# A nanobody against a PqqD family chaperone, swap by swap

Our target was a PqqD family chaperone from Streptomyces, a small protein involved in lasso peptide biosynthesis. The site combined several strands, an acidic loop and a largely hydrophobic pocket between strand and helix.

The target sequence: MSYSLAPHVAAAETDDGMVLLHETTGRYWMLNTTGAAVVRSLRQGKEVAEIVDELSARFSLDITRVTADVDALLKRLTEAGLVTR

The starting binder, a 119-residue nanobody: QVQLQESGGGLVQPGGSLRLSCAASGFTLSENTSYWVRQAPEKGLEWVSTIKPRSGRTYYKDSVKGRFTVSRDNAKNTLYLQMNSLKPEDAAQYYCATGYKDALGEIYRGQGTQVTVSS

Backbone model:
């Protein structure tokens, strides 16, 4: 299962996160460090399973919890029109 | 109701200075991370600077470091960007933005303020 950044979404890396702009609607979103890492990995073409594995290993976190958190974030990004499946 | 209003833009010569303001209402700037971002047609969206909640620690894009200073006046709930030694590449529409609490949050912005640099 894979996602990609939606058309007309601009992104700018900040010091510890990311700003997303939907150019058509003019609406802005902020991603914290964790959210930015997920979106950065999606832009690199990584699959959701790979993203979850990397985050779980990097932070020594339970893979079930990381899976749920990544899935919840992707749902919110999709509902905001920022990513597509 | 959250509102942000940017002001202080204008036309300046290379090497000139401007001070941008961002007046906030409906929330407290000092409790949130705040950002300056800029957008120009040929460059897209760029992050410029960050000021952290409470402590006020600041961060800058490398190309503006030493020339731009972000600050916050908590009593006025206002964010500032002092821009010195302006260059043509700094010309853009400037927006302030503020973050909230979790992995993804929609934020408010104003209409922005235009900075134009020409000889």
């Amino acid at each position: 299962m894979s996602y990609s950044l939606a058309p007309h979404v601009a992104a700018a890396e900040t010091d510890d996160g990311m700003v997303l702009l939907h150019e058509t609607t003019g609406r802005y979103w902020m991603l914290n460090t964790t959210g930015a890492a997920v979106v950065r990995s999606l832009r690199q073409g990584k699959e959701v399973a790979e993203i979850v594995d990397e985050l779980s290993a990097r932070f020594s976190l339970d893979i079930t919890r990381v899976t749920a958190d990544v899935d919840a974030l992707l749902k919110r990004l999709t509902e905001a029109g920022l990513v597509t499946r | 109701q959250v509102q942000l209003q940017e002001s202080g833009g204008g036309l300046v010569q290379p090497g000139g200075s401007l001070r941008l303001s961002c007046a906030a209402s409906g929330f407290t700037l000092s409790e949130n991370t705040s950002y300056w971002v800029r957008q120009a047609p040929e460059k897209g969206l760029e992050w410029v600077s960050t000021i952290k909640p409470r402590s006020g620690r600041t961060y800058y894009k490398d190309s503006v470091k030493g020339r731009f200073t972000v600050s916050r006046d908590n009593a006025k709930n206002t964010l500032y960007l002092q821009m010195n030694s302006l260059k043509p590449e700094d010309a853009a529409q400037y927006y302030c933005a503020t973050g909230y609490k979790d992995a993804l949050g929609e934020i408010y912005r104003g209409q922005g303020t235009q900075v134009t640099v020409s000889s």

Numbering runs sequentially along each chain, with no antibody scheme. All structures and binding effects here were computed, not measured.

At the start, the nanobody's CDR3 lay along a target strand, making backbone hydrogen bonds to the target's Tyr28, Met30 and Asn32, while binder Leu104 reached into the pocket. CDR2 met the target's acidic Asp15 and Asp16, and framework residues covered the face of the strands. We compared each mutant with the baseline, meaning the best design up to that point.

## 1. G105T

With G105T in CDR3, the mutant came out ahead in the prediction. Threonine kept glycine's backbone hydrogen bond to target Met30, and binder Lys101 gained a backbone hydrogen bond to target Asn32. A small, branched side chain may have steadied the strand-like shape of this stretch better than flexible glycine. This became the baseline.

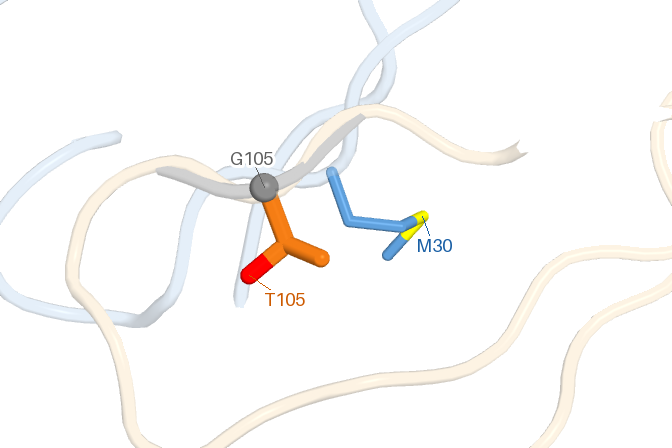
G105T beside target Met30, with the old residue in gray, the new side chain in orange and the target in blue. The close-ups each come from a single predicted structure, whose polar contacts are dashed; the text counts only contacts that most of the models share.

## 2. L104F

The CDR3 swap L104F ranked lower. Leucine had rested against target Trp29, Leu31, Arg76 and Leu77, and phenylalanine added Leu73, Ala80 and Leu82. Elsewhere, though, binder Tyr35 and Lys101 lost their hydrogen bonds to target Asp16 and Asn32, and binder Leu45 left target Val19. Within this particular loop, fitting the ring perhaps cost more than it returned. The baseline stood.

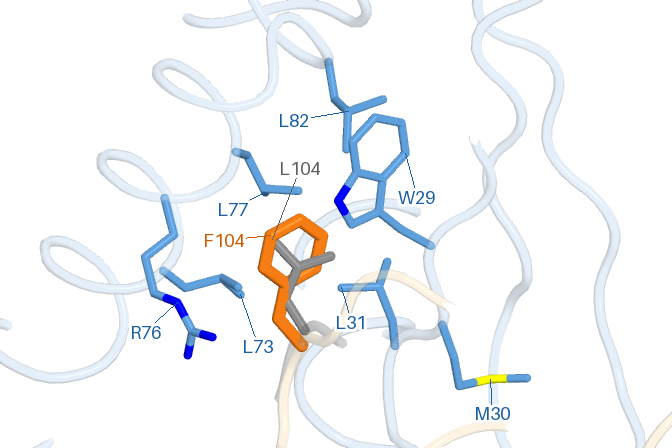
L104F among target Trp29, Leu31, Leu73, Arg76, Leu77 and Leu82.

## 3. Y35H/A97S/L104D

Y35H/A97S/L104D came out far behind in the prediction. The mutant could not be placed reliably, so we have only the old contacts to go on. Binder Tyr35 in CDR1 had met target Thr14, Asp16 and Met30, and binder Ala97 had also touched Met30. Putting a charged aspartate into the pocket that held binder Leu104 was plausibly costly, but its share could not be separated. No swap was kept.

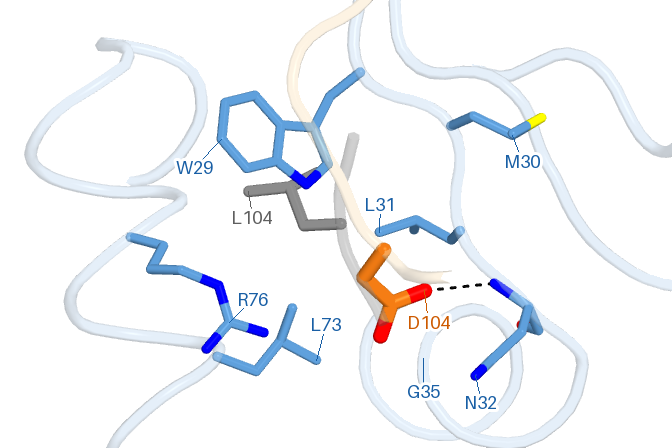
L104D with nearby target residues, including Trp29, Leu31, Leu73 and Arg76.

## 4. E106A

E106A was predicted to diminish binding. This CDR3 glutamate had formed a salt bridge with target Arg27 and leaned against target Trp29. Alanine still touched the tryptophan but had no charge to offer the arginine, and binder Leu45 also lost target Val19. The missing charge pair was the likeliest explanation, and glutamate stayed.

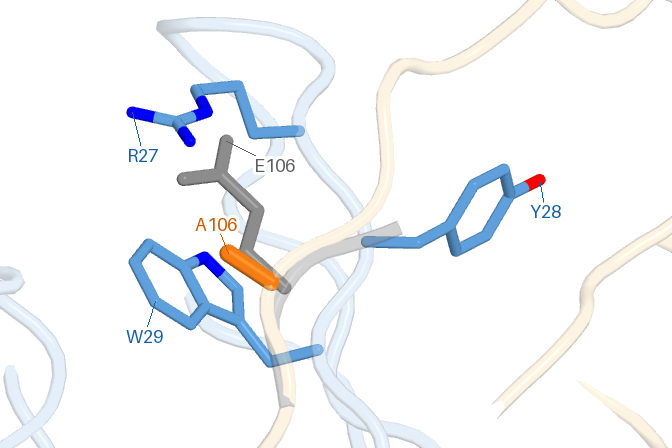
E106A next to target Arg27, Tyr28 and Trp29.

## 5. T33N/L104V/T105G

The modelled interaction got much weaker with T33N/L104V/T105G. In CDR1, Asn33 hydrogen-bonded to target Asp16, which threonine had only grazed. In CDR3, the shorter Val104 gained target Leu73 but no longer nestled against Arg76 and Leu77, while Gly105 undid the earlier favorable swap. Binder Lys101 lost its bond to target Asn32, and binder Asp102 its salt bridge to target Arg76. The CDR3 losses together probably outweighed the new bond, and the baseline held.

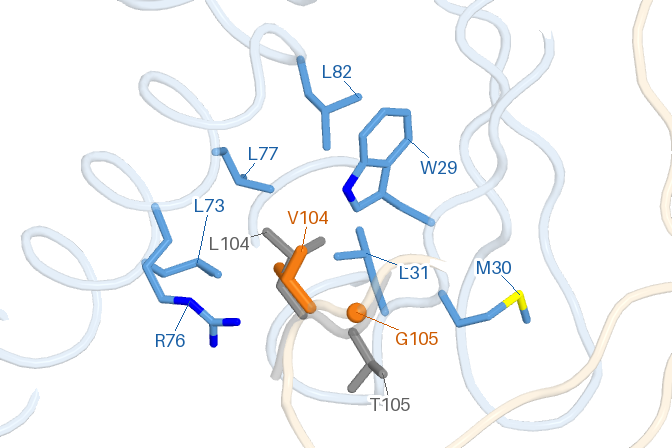
L104V/T105G with target residues including Trp29, Met30, Leu31, Leu73 and Leu77.

## 6. T50K/G99Q/K101Q

T50K/G99Q/K101Q ranked far lower and gave no trustworthy model of the complex. In the baseline, CDR2 Thr50 had hydrogen-bonded to target Asp15, CDR3 Gly99 had skimmed target Met30, and the backbone of binder Lys101 had bonded to target Asn32. A lysine facing aspartate might look attractive, but it may have been too long, or glutamine may have crowded the glycine's place. We could not tell which, and all were dropped.

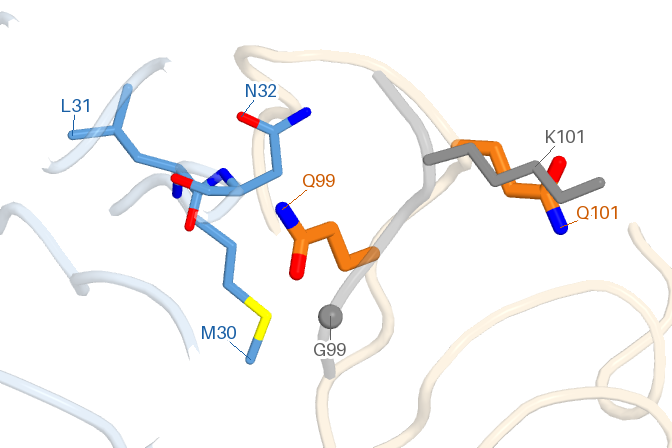
G99Q/K101Q near target Met30, Leu31 and Asn32.

## 7. Y35E/T50R/D102R

Y35E/T50R/D102R was predicted to diminish binding sharply, and its placement was too uncertain to read new contacts. Binder Tyr35 and Thr50 had hydrogen-bonded to target Asp16 and Asp15, and binder Asp102 had paired with target Arg76. Glutamate near the acidic loop and arginine near Arg76 could each have brought like charges together, while binder Arg50 added bulk. These remained guesses, and the baseline was unchanged.

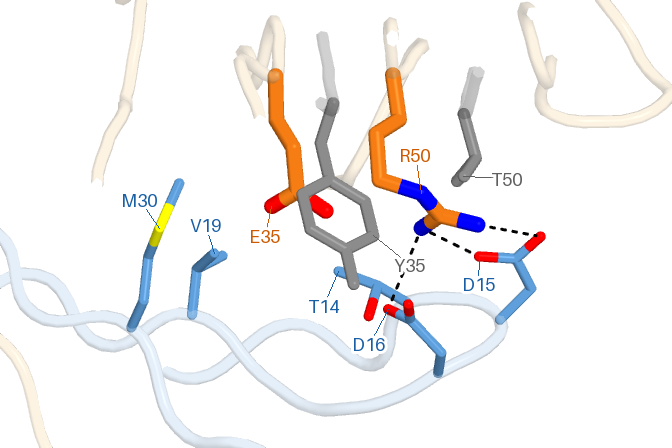
Y35E/T50R with target Thr14, Asp15, Asp16, Val19 and Met30.

## 8. D102G/A103Q/L104F

D102G/A103Q/L104F, all in CDR3, came out far ahead in the prediction. Binder Gly102 gave up aspartate's bonds to target Asn32 and Arg76. Binder Gln103 kept alanine's backbone pairing with Asn32 and also settled against that residue. Binder Phe104 extended the pocket contacts to target Leu73, Ala80 and Leu82, and binder Ile107 picked up target Trp29.

Notice that the same outlying contacts disappeared as with L104F alone, so those losses could not by themselves decide the outcome. The new neighbors may have let the loop carry the ring more comfortably, although this mutant isolated no single swap. All three entered the baseline.

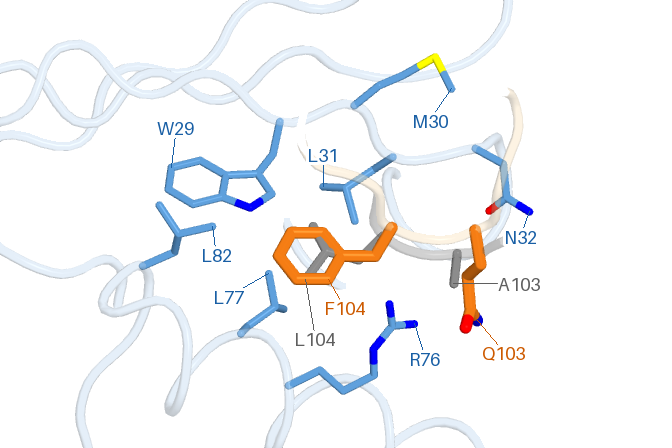
A103Q/L104F with target residues including Trp29, Leu31, Asn32, Arg76 and Leu82.

## 9. F104L

With the reversal F104L, the modelled interaction got weaker. Leucine retained target Trp29, Leu31, Arg76 and Leu77 but fell short of Leu73, Ala80 and Leu82. New contacts from binder Trp47 to target Glu13 and binder Gln103 to target Leu73 apparently did not compensate. So the preference at position 104 depended on its neighbors: following Gly102 and Gln103 in the binder, phenylalanine was favored, and it stayed.

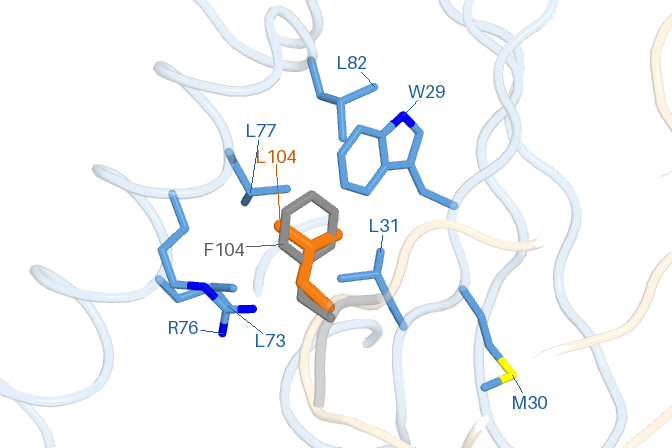
F104L among target Trp29, Leu31, Leu73, Arg76, Leu77 and Leu82.

## 10. G102D

Another reversal, G102D, ranked far lower. Glycine had only brushed target Met30 and Asn32, and aspartate only brushed Leu31 and Asn32, without recovering its former salt bridge. Such faint contacts did not explain so large an effect. Possibly this version of CDR3 needed a backbone turn that glycine makes easily. Gly102 remained in the baseline.

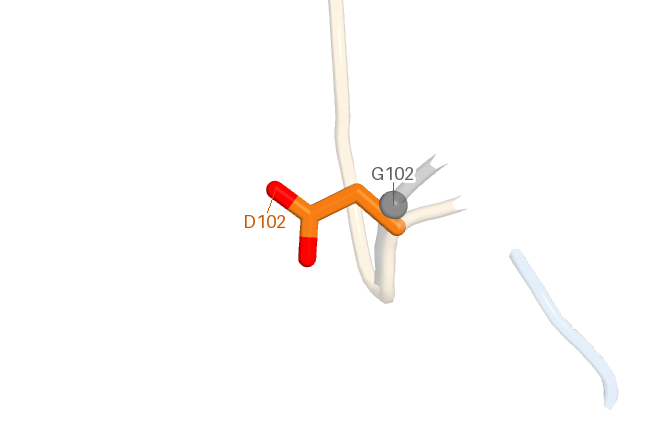
G102D, with no target residue close enough to be drawn.

## 11. Y100S/F104Y/I107V

The prediction put Y100S/F104Y/I107V far behind. Binder Ser100 lost tyrosine's faint touch on target Met30, while binder Val107 kept isoleucine's contacts. Binder Tyr104 hydrogen-bonded to target Trp29 but lost Leu73, Arg76, Ala80 and Leu82, and binder Gln103 came unpaired from the backbone of target Asn32. The added hydroxyl may have suited the oily pocket poorly, though the other swaps could have contributed. None was carried forward.

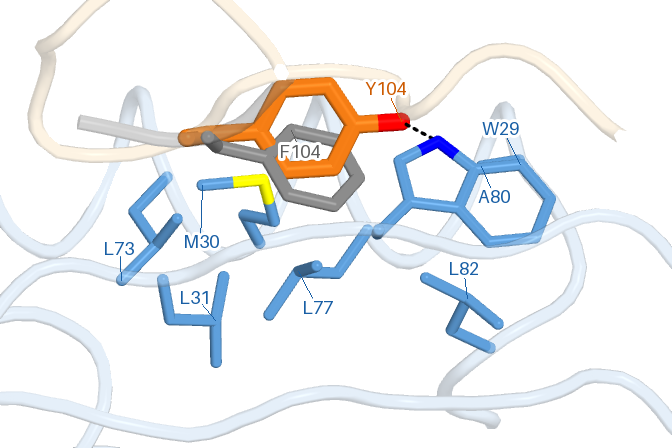
F104Y with target residues including Trp29, Leu31, Leu73, Leu77 and Ala80.

## 12. T50H

T50H in CDR2 made the modelled interaction much weaker. Histidine still lay against target Asp15, but threonine's hydrogen bond was gone, as was the salt bridge from binder Lys52 to the same aspartate. The bulkier ring probably disturbed a closely fitted polar cluster, a reading consistent with the earlier mutants carrying lysine or arginine here. Threonine was retained.

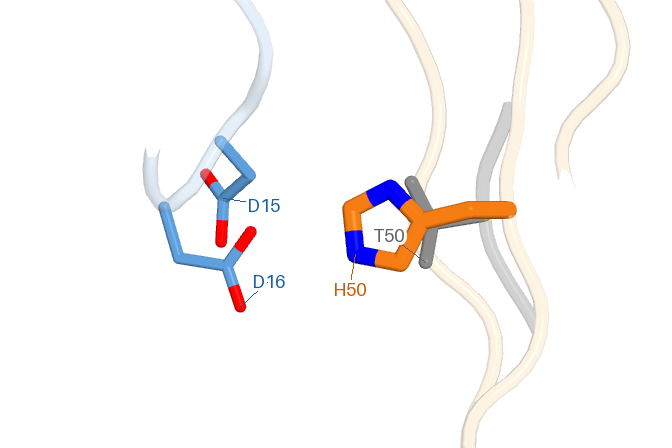
T50H facing target Asp15 and Asp16.

## 13. Y100I/G102A/F104Y

Y100I/G102A/F104Y ranked far below the baseline. Binder Ile100 made no lasting contact, and Ala102, like glycine, hardly met the target. Of phenylalanine's pocket partners, binder Tyr104 kept only target Trp29. Binder Tyr108 and Arg109 gained target Arg27 and Leu21, suggesting a shifted nanobody. The hydroxyl and the loss of glycine were both plausible causes, neither isolated here, and the mutant was set aside.

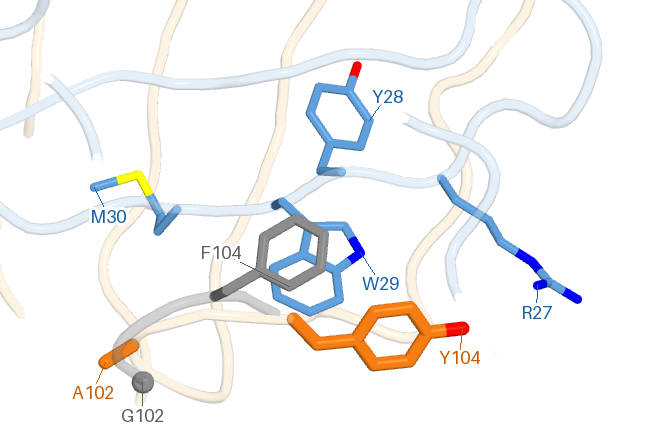
G102A/F104Y near target Arg27, Tyr28, Trp29 and Met30, with the old binder laid onto the new pose.

## 14. Q103L

Q103L came out behind in the prediction. Leucine preserved glutamine's contacts with target Asn32 and added Thr34 and Leu73. Binder Lys101 even gained a salt bridge to target Asp16, and binder Gly102 a backbone bond to target Asn32. The contacts did not account for this result, a reminder that more of them need not mean a better design. Glutamine stayed.

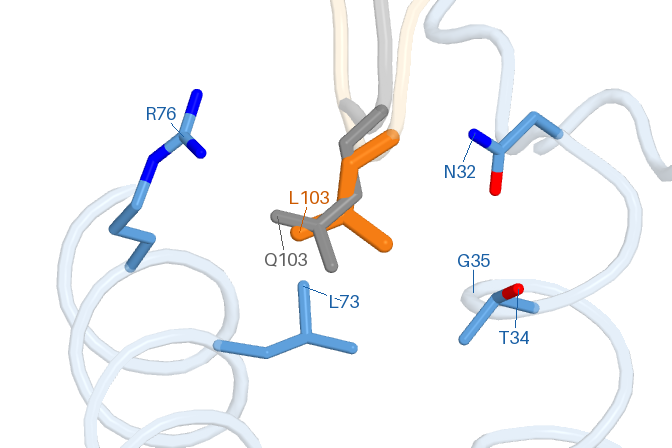
Q103L beside target Asn32, Thr34, Gly35, Leu73 and Arg76.

## 15. Q103L/F104N/T105V

Q103L/F104N/T105V was predicted to diminish binding greatly. Binder Leu103 lost the backbone pairing with target Asn32. Binder Asn104 hydrogen-bonded to that residue's backbone instead, but retained only target Leu31 from the ring's hydrophobic contacts. Binder Val105 held the backbone bond to target Met30. A small polar residue leaving the pocket underfilled seemed the likeliest cause, though it was not tested alone. The baseline stood.

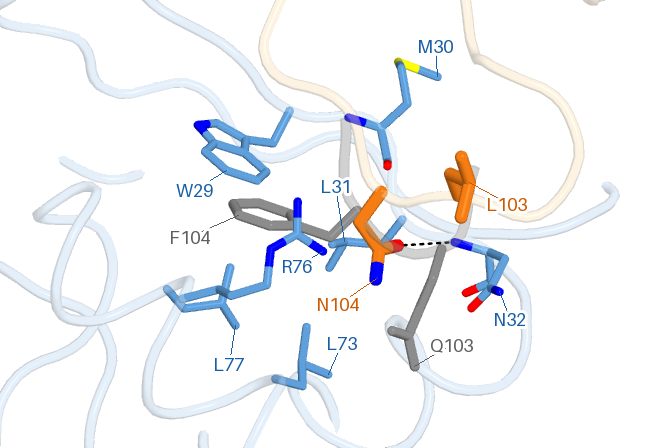
Q103L/F104N with target residues including Trp29, Met30, Leu31, Asn32 and Arg76.

## 16. F104R

With F104R, the modelled interaction became far weaker. Where phenylalanine had filled the pocket, arginine merely grazed target Trp29. The disruption spread along CDR3, as binder Gln103 and Ile107 lost their backbone bonds to target Asn32 and Tyr28. Burying a charge among leucines is costly, so arginine presumably stayed outside and left the loop without its anchor. Phenylalanine was kept.

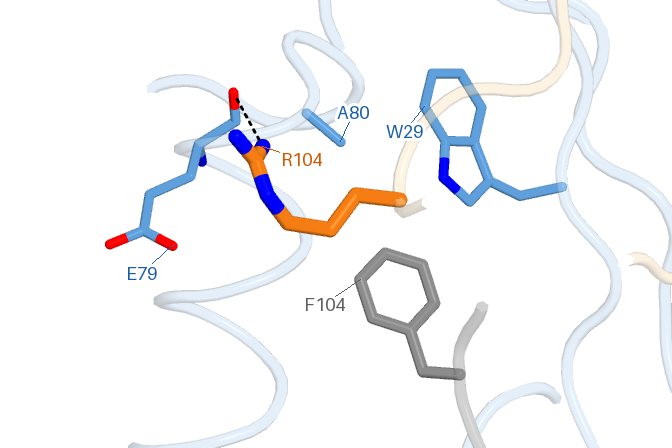
F104R near target Trp29, Glu79 and Ala80, with the old binder laid onto the new pose.

## 17. T105I

T105I ranked far lower. Isoleucine made the same backbone bond to target Met30 as threonine, and binder Ile107 gained a contact with target Val19, so the contacts offered no explanation. Both side chains branch next to the backbone, but isoleucine is larger and may have exceeded the room available. The baseline kept threonine.

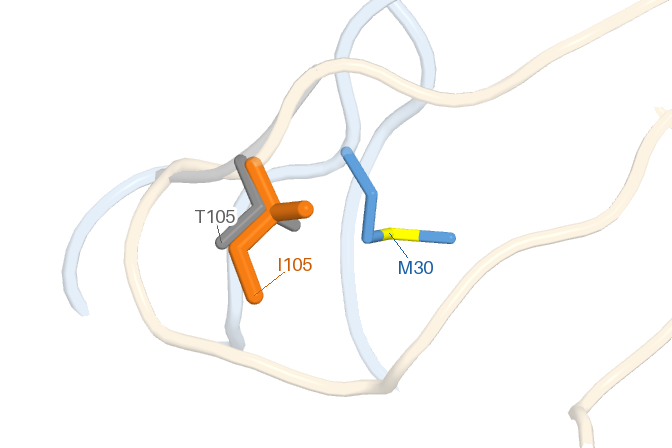
T105I beside target Met30.

## 18. I107L

I107L in CDR3 was predicted to boost binding. Like isoleucine, leucine paired with the backbone of target Tyr28 and lay against Tyr28, Trp29 and Met30. The differences appeared elsewhere: binder Gln39 and Trp47 gained target Leu21 and Glu13, and binder Gln103 hydrogen-bonded to target Thr34. In exchange, binder Tyr35 lost target Met30, and binder Gln39 its bond to target Glu23. Moving the side chain's branch point may have let the nanobody seat itself better. This became the baseline.

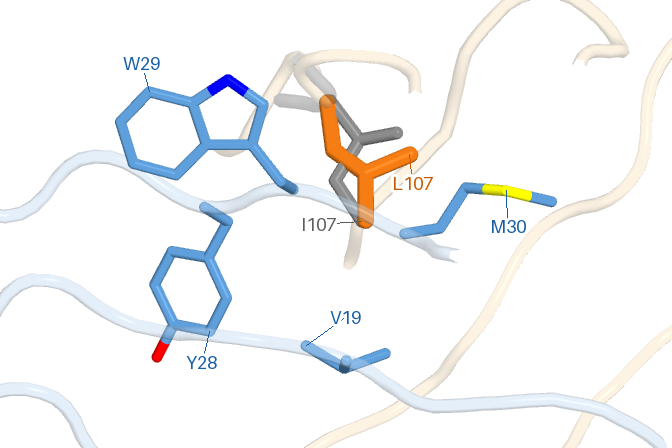
I107L with target Val19, Tyr28, Trp29 and Met30.

## 19. T105V

T105V came out about level in the prediction. The backbone bond to target Met30 persisted, while binder Tyr35 traded target Thr14 for Met30. Valine has nearly threonine's shape without the hydroxyl, which suggested that compact size and branching mattered more here than polarity. With no clear gain, threonine stayed.

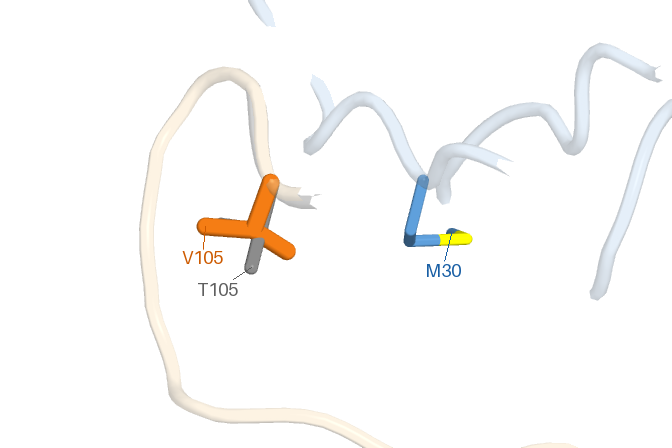
T105V beside target Met30.

## The best design

Mutant 18 ranked highest overall. It carried D102G/A103Q/L104F/G105T/I107L, all in CDR3, and came out far ahead of the start in the prediction, with a confidently modelled interface.

Its sequence: QVQLQESGGGLVQPGGSLRLSCAASGFTLSENTSYWVRQAPEKGLEWVSTIKPRSGRTYYKDSVKGRFTVSRDNAKNTLYLQMNSLKPEDAAQYYCATGYKGQFTELYRGQGTQVTVSS

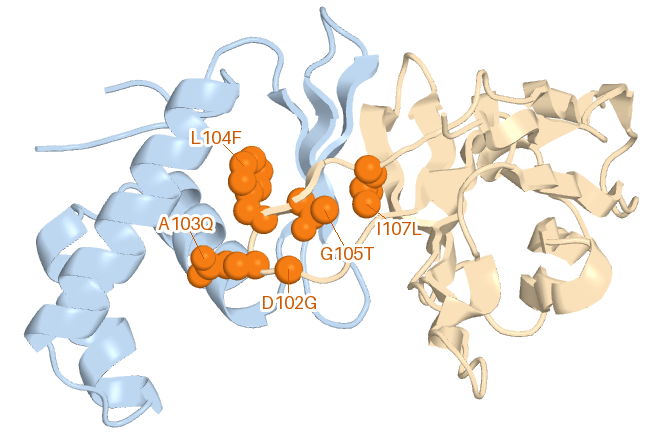
The whole final complex, with the target in pale blue, the binder in pale orange and side chains that differ from the start as orange spheres.

## What this target wants from a binder

The predictions favored a CDR3 whose backbone paired with target Asn32, Met30 and Tyr28 through binder positions 103, 105 and 107, with a hydrophobic anchor at 104 in the pocket between target Trp29 and the helix. Phenylalanine was the preferred anchor when preceded by glycine at 102 and glutamine at 103, whereas leucine did better in the earlier loop. Further along the binder, they favored compact threonine or valine at 105, glutamate at 106 opposite target Arg27, and leucine at 107.

Outside CDR3, the favored design met the target's acidic loop with the binder's small, hydrogen-bonding Thr50 and positive Lys52. Framework Val37, Gln39, Leu45, Trp47 and Arg109 covered the adjoining surface, although these, like Lys52, were never varied.

What should we avoid in the binder? Single swaps counted against arginine at 104, histidine at 50, leucine at 103, isoleucine at 105, alanine at 106, and aspartate at 102 in the phenylalanine-bearing loop. Less directly, through combined swaps, the predictions also disfavored polar or acidic anchors at 104 and long, charged side chains at 50.